# Designing a minibinder against an HMA domain

A leucine sits near the end of a helix on our target, an HMA domain-containing protein from Bacteria candidate phyla, and offers its hydrophobic side chain to a binder. Around it lie another leucine, a glutamine, several acidic residues and a loop. Every structure and binding effect described here comes from computation, and none has been measured in a laboratory.

Target sequence: MKIQWTIDKMKCDGCVETIAQALLLVDGLSDVTVDLNSKSVAFTADHQAAVDAARQALQAAGFPARG

Starting minibinder, 88 residues: SRKQRTIIRLARASIRIAEEELRNEEARRFILRKLREVIEMVSKDREEVIRLLKEVVIVASENRGYMSREDASALFRALLKALQTAKS

Co-folded model of the target and the binder:
Amino acid sequence: MKIQWTIDKMKCDGCVETIAQALLLVDGLSDVTVDLNSKSVAFTADHQAAVDAARQALQAAGFPARG
Amino acid sequence: SRKQRTIIRLARASIRIAEEELRNEEARRFILRKLREVIEMVSKDREEVIRLLKEVVIVASENRGYMSREDASALFRALLKALQTAKS
Repeated sequence: MKIQWTIDKMKCDGCVETIAQALLLVDGLSDVTVDLNSKSVAFTADHQAAVDAARQALQAAGFPARG
Repeated sequence: SRKQRTIIRLARASIRIAEEELRNEEARRFILRKLREVIEMVSKDREEVIRLLKEVVIVASENRGYMSREDASALFRALLKALQTAKS
């Protein structure tokens, strides 16, 4: 499953690091990219539970995703 | 492989930072032990390397206050790049 979300609160390199950390800790995600210029994250997920965990991890980190 | 060499290089860089700059002895010992295990396992078991790196990231995050901001940033950049490489 290929996912792309917008992170409206992503405003600096410190945000990128925090977002990357949150996503890289989630099991079942691969090809994680975080792009400050477009305020987007993208990843491949093995299953829907991994997508749900990724959204929850971003929300818990203070960077709720749109998409 | 190139990925394996990258992971080893980043693990060694992380060891140097934690050894020199992390001011919590228990966390430092844990992180150093796990990173040495990463280096041992990188050619043997990719999933174990991922688990080890995740454990290190978690403990380092819990102990961010025991490093300067600059040193913590350098450590996390190395750890997260290693983890991303292992998961790629």

That leucine is the target's Leu24, and Leu80, Leu83 and Gln84 of binder helix 4 gather around it. From binder helix 3, Lys54, Val57 and Ile58 meet its neighbour, Leu25. Each round tests an edit against the baseline, the best design so far.

## Helices 3 and 4 along the target helix

Round 1. What does Lys54Arg do on binder helix 3?

Prediction: Binding is strongly disfavored by the calculation. Lysine rests against target Leu25, hydrogen-bonds to its backbone and forms a salt bridge with Asp27. Arginine keeps the packing and the bridge but loses the backbone bond, and binder Ser61 loses its hydrogen bond to target Gln21. Positive charge alone seems insufficient here.

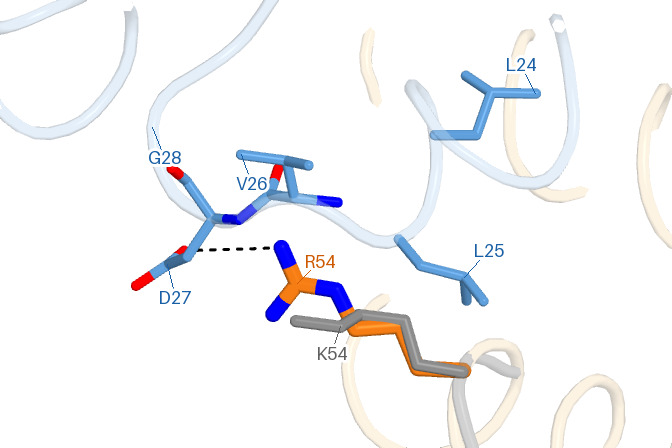
Lys54Arg near Leu25 and Asp27, with the old side chain in gray, the new one in orange and target residues in blue. Only one of the repeated predictions is pictured each time, with dashes for its possible hydrogen bonds; the text counts only contacts that most of the models share.

Round 2. How does Ser73Arg fare on helix 4?

Prediction: Computed affinity rises, and Arg73 joins the baseline. Serine only grazes target Glu17, while arginine brushes Asp13, Gly14 and Glu17. No firm contact explains the gain, though a positive charge near these acidic side chains plausibly helps.

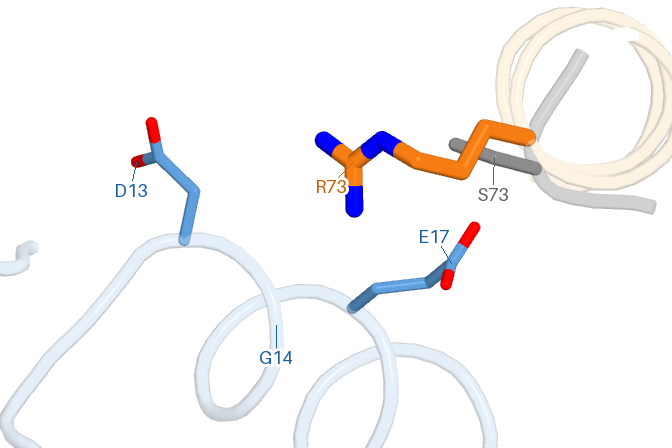
Ser73Arg beside target Asp13, Gly14 and Glu17.

Round 3. What follows from an aromatic side chain, Lys54Trp?

Prediction: The variant underperforms badly in silico. It cannot be placed reliably on the target, so its contacts are unknown. Tryptophan lacks the charge that paired with target Asp27, and its rigid rings may fit poorly beside Leu25.

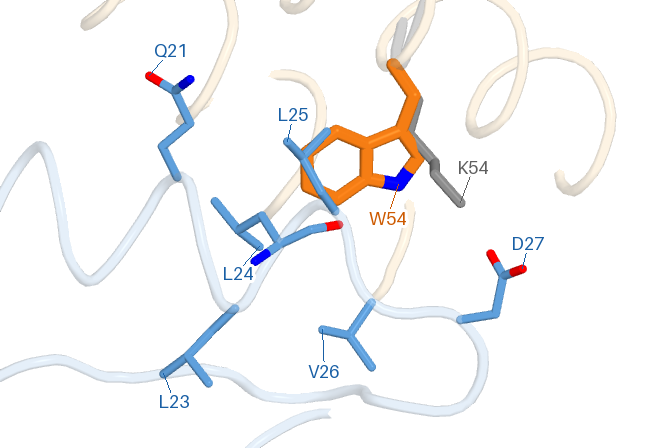
Lys54Trp, overlaid on the earlier design's pose, near target Leu25 and Asp27.

Round 4. What happens on helix 4 with Phe76Ile?

Prediction: Modelled binding is essentially unchanged, and the baseline keeps phenylalanine. Its ring lies against target Glu17, whereas isoleucine only skims Gln21. Setting a nonpolar ring against that acidic residue apparently contributes little.

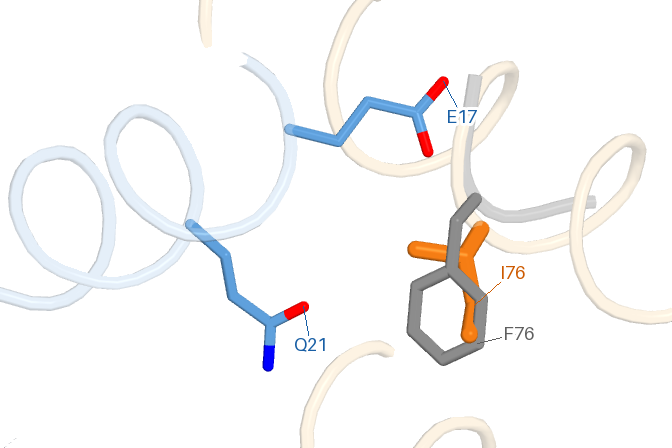
Phe76Ile with target Glu17 and Gln21.

Round 5. How about Lys87Leu, at the end of helix 4?

Prediction: Computed affinity falls sharply. Lysine hydrogen-bonds to the backbone of target Leu24 and Val26. Leucine has no side-chain donor and makes only glancing contact with Leu24 and the loop from Leu29 to Asp31. Binder Lys54 also loses its backbone bond to target Leu25, and new packing of binder Phe76 against target Gln21 does not appear to compensate.

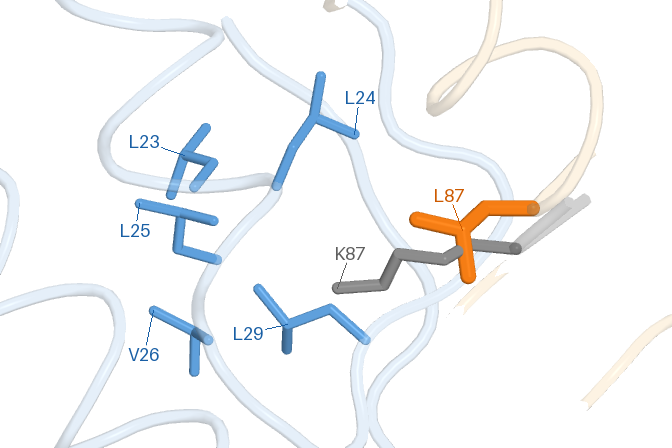
Lys87Leu near target Leu24, Val26 and Leu29.

Round 6. What does a charged side chain do in Phe76Arg?

Prediction: The variant outperforms the baseline in silico, and Arg76 is carried forward. Like phenylalanine, arginine lies against target Glu17, but it adds hydrogen bonds to that residue's backbone and to Thr18 and Gln21. The surroundings shift too: binder Arg73 now packs against Glu17, and Arg73 and Arg77 form salt bridges with it while binder Arg64 gives up its own. This polar patch seems to suit a long side chain tipped with hydrogen-bond donors.

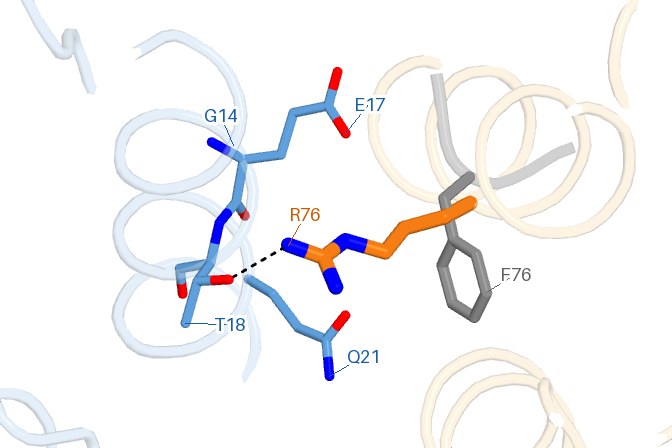
Phe76Arg among target Glu17, Thr18 and Gln21.

## The central leucines and their polar flanks

Round 7. What is the effect of Leu80Met, in the middle of the interface?

Prediction: Modelled binding is greatly reduced. Leucine sits against target Gln21 and Leu24, and methionine keeps both while reaching Ala20. Elsewhere, however, binder Ile58, Arg73 and Gln84 lose their packing against target Leu25, Glu17 and Leu24, respectively. The longer side chain may shift the whole fit, so an added local contact can mislead.

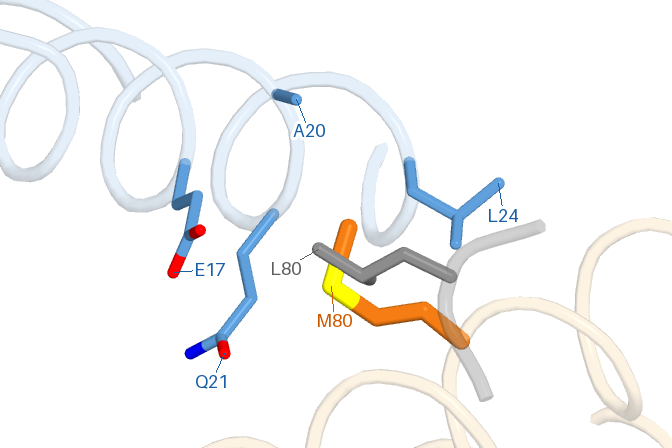
Leu80Met facing target Ala20, Gln21 and Leu24.

Round 8. How does the design respond to Arg76Leu?

Prediction: Expected affinity decreases steeply. Arginine's hydrogen bonds to target Glu17, Thr18 and Gln21 give way to a faint touch on Gln21. Binder Ser61 gains a bond to Gln21, while binder Lys87 loses one that the baseline now makes to the backbone of target Leu29. Removing arginine's polar network is the likeliest cost.

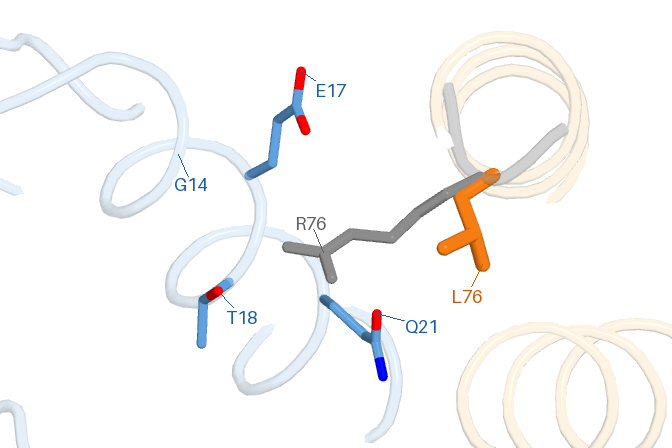
Arg76Leu beside target Glu17, Thr18 and Gln21.

Round 9. What comes of a short polar residue on helix 3, Lys54Asn?

Prediction: This edit is heavily disfavored by the calculation. No dependable bound arrangement emerges, so the explanation rests on chemistry. Asparagine can donate hydrogen bonds, but it is neutral and probably too short to replace lysine at target Leu25 and Asp27.

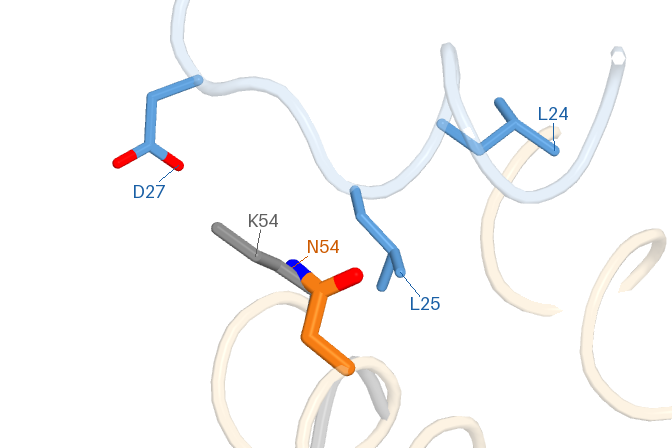
Lys54Asn, superimposed on the earlier design's pose, with target Leu24, Leu25 and Asp27.

Round 10. What if the central residue becomes aromatic, as in Leu80Tyr?

Prediction: Computed affinity falls a long way. The binder's position becomes uncertain, leaving no contacts to compare. Tyrosine may be too bulky for the space that leucine fills against target Gln21 and Leu24.

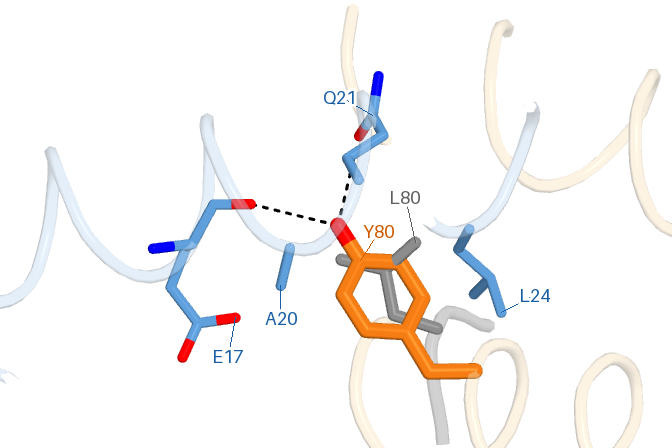
Leu80Tyr with target Glu17, Ala20, Gln21 and Leu24.

Round 11. Where does Lys54His leave the design?

Prediction: It underperforms in silico by a wide margin, and the modelled complex is too uncertain to interpret. Histidine is shorter than lysine and mostly uncharged at neutral pH, so it probably cannot both reach the backbone of target Leu25 and pair with Asp27.

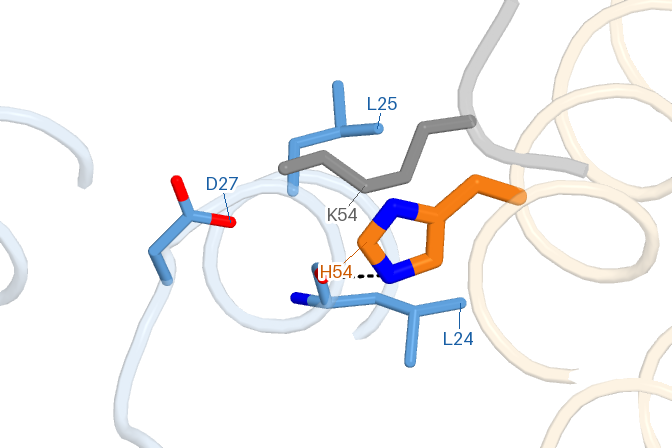
Lys54His near target Leu24, Leu25 and Asp27.

Round 12. What does an acidic side chain do in Leu80Glu?

Prediction: Modelled binding is severely reduced, with no trustworthy placement on the target. In the baseline arrangement, glutamate would bring a charge against hydrophobic target Leu24 and near acidic Glu17. Both are plausible penalties that leucine avoids.

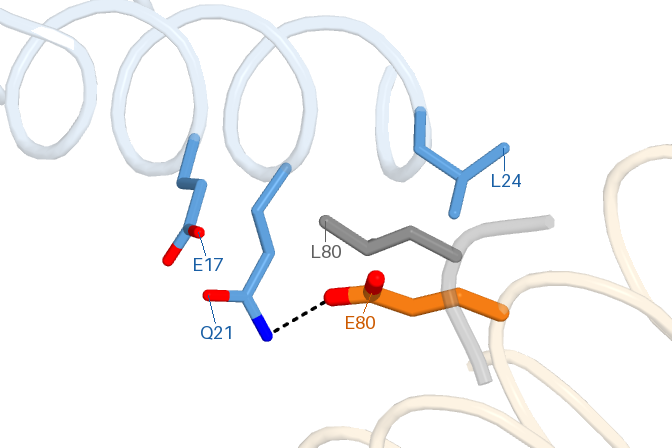
Leu80Glu alongside target Glu17, Gln21 and Leu24.

Round 13. How does Arg76Val compare with the baseline?

Prediction: Valine is strongly disfavored by the calculation. It scarcely reaches target Glu17 and Gln21 and makes none of arginine's hydrogen bonds. Binder Arg73 also loses its packing and salt bridge with Glu17, although binder Ser61 gains a bond to Gln21. As with leucine, a nonpolar side chain seems to leave this patch's polar groups underused.

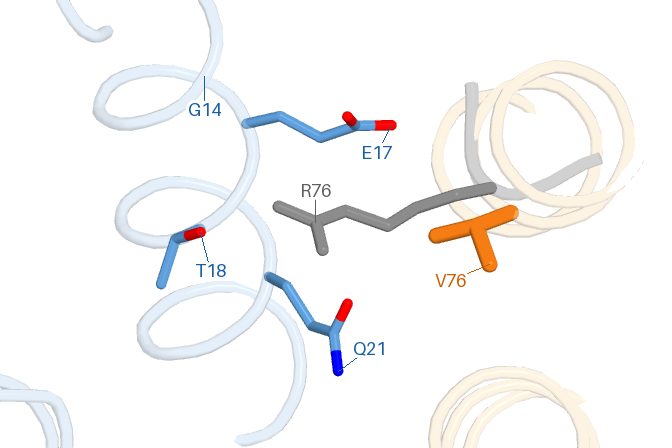
Arg76Val near target Glu17, Thr18 and Gln21.

## The target loop and the adjoining helix

Round 14. What does exchanging one positive residue for another do in Lys87Arg?

Prediction: Expected affinity decreases. Lysine hydrogen-bonds to the backbone of target Leu24, Val26 and Leu29. Arginine drops the Leu29 bond but keeps the others, and adds packing against Leu24 and a salt bridge with Asp27. Lysine's compact tip may fit this cluster of backbone carbonyls better than arginine's broad, flat one.

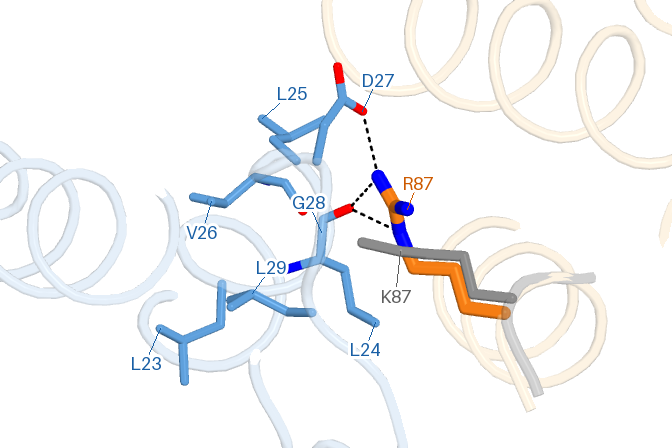
Lys87Arg with target Leu24, Val26, Asp27 and Leu29.

Round 15. And a small branched residue at the same position, Lys87Val?

Prediction: Computed binding is much reduced. Valine only brushes target Leu24 and Ser30, lysine's backbone bonds disappear, and binder Lys54 loses its bond to target Leu25. Leucine caused the same secondary loss, which suggests that Lys87 helps hold helix 3 in place against the target as well.

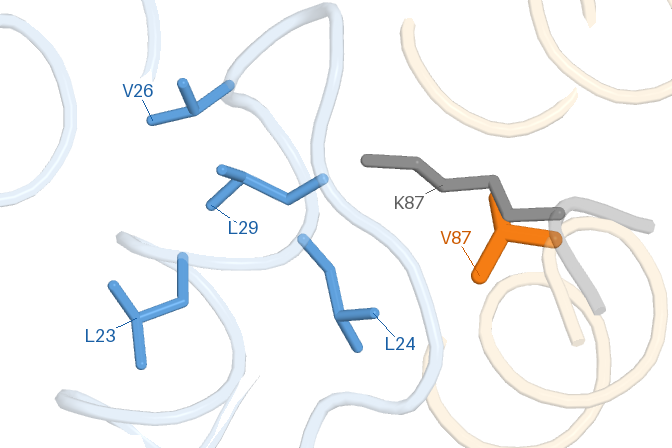
Lys87Val beside target Leu24, Val26 and Leu29.

Round 16. What happens with leucine's isomer, in Leu80Ile?

Prediction: The variant underperforms in silico. Isoleucine keeps contact with target Gln21 but leans on Glu17 in place of Leu24, and binder Lys54 loses its backbone bond to target Leu25. Branching closer to the backbone appears to cost a useful hydrophobic contact, even at the same size.

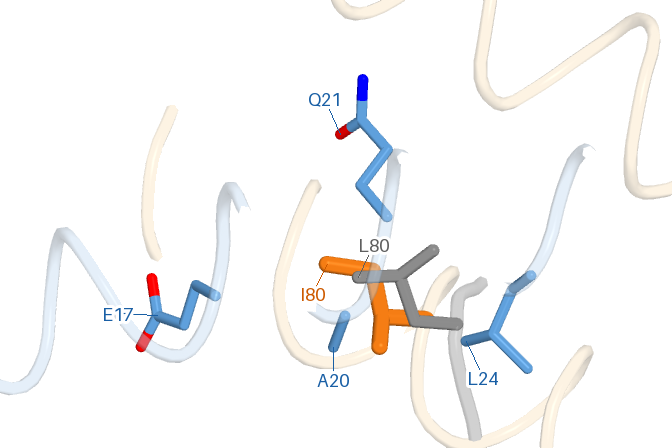
Leu80Ile facing target Glu17, Gln21 and Leu24.

Round 17. What is the result of Val57Ala on helix 3?

Prediction: Modelled affinity falls steeply. Valine nestles against target Gln21 and Leu25, while alanine hardly reaches either. With no other contacts changing, the likely cause is the gap left by the missing methyl groups.

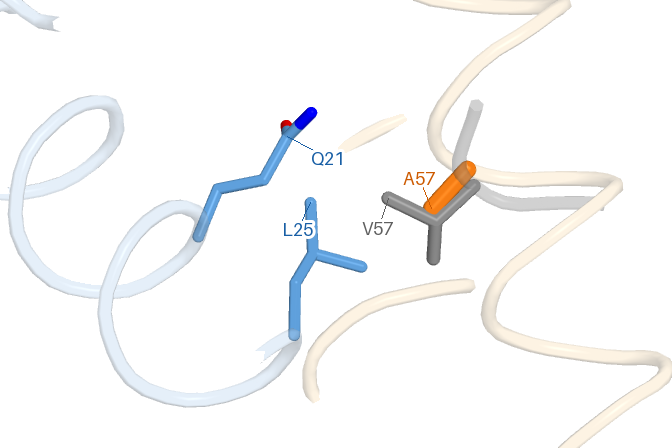
Val57Ala with target Gln21 and Leu25.

Round 18. What does a shorter amide do on helix 4, in Gln84Asn?

Prediction: Computed binding is improved, and Asn84 enters the baseline. Asparagine preserves glutamine's packing against target Leu24 and its hydrogen bond to the backbone of Val32, and now packs against Val32 too. Farther away, binder Arg73 gains a salt bridge with target Asp13. The shorter side chain may let helix 4 settle closer while making the same bond.

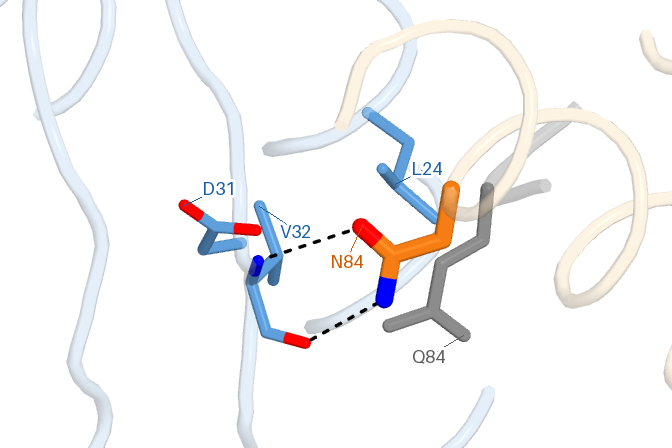
Gln84Asn near target Leu24, Asp31 and Val32.

## The whole interface

The best design carries Ser73Arg/Phe76Arg/Gln84Asn. It far outperforms the starting design in silico, and its interface is modelled with confidence.

Final sequence: SRKQRTIIRLARASIRIAEEELRNEEARRFILRKLREVIEMVSKDREEVIRLLKEVVIVASENRGYMSREDARALRRALLKALNTAKS

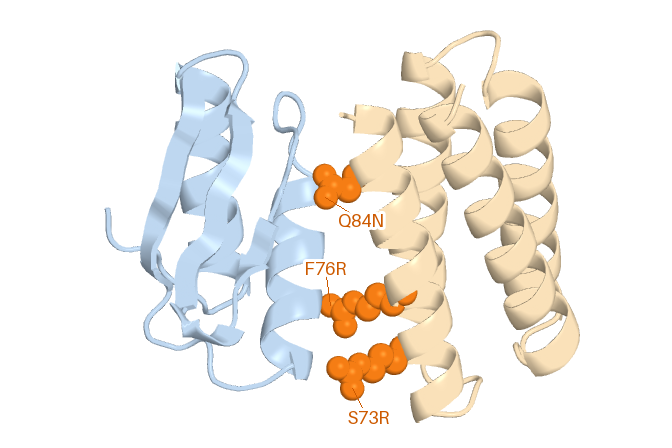
The final complex, with the target in pale blue, the binder in pale orange and the side chains of Ser73Arg/Phe76Arg/Gln84Asn as orange spheres.

At the centre, the predictions favor closely fitted hydrophobic side chains: binder Leu80 and Leu83 against target Leu24, and binder Val57 and Ile58 against target Leu25. Shape appears to matter as much as hydrophobicity, since leucine at position 80 is preferred to methionine and isoleucine as well as to tyrosine and glutamate.

Where the target helix turns into its loop, they favor lysines at binder positions 54 and 87, which donate hydrogen bonds to the target backbone, with Lys54 also pairing with target Asp27. A short amide at position 84 suits target Val32. Toward the acidic end of the site they favor arginines, with binder Arg73 bridging to target Asp13 and Glu17, and binder Arg76 bonding to target Thr18 and Gln21. Binder Arg77 also meets Glu17, though its role, like those of Ile58 and Leu83, is inferred from contacts alone.

The calculations argue against replacing either lysine, even with arginine, against shrinking Val57 or reshaping Leu80, and against trading Arg76 for a nonpolar side chain.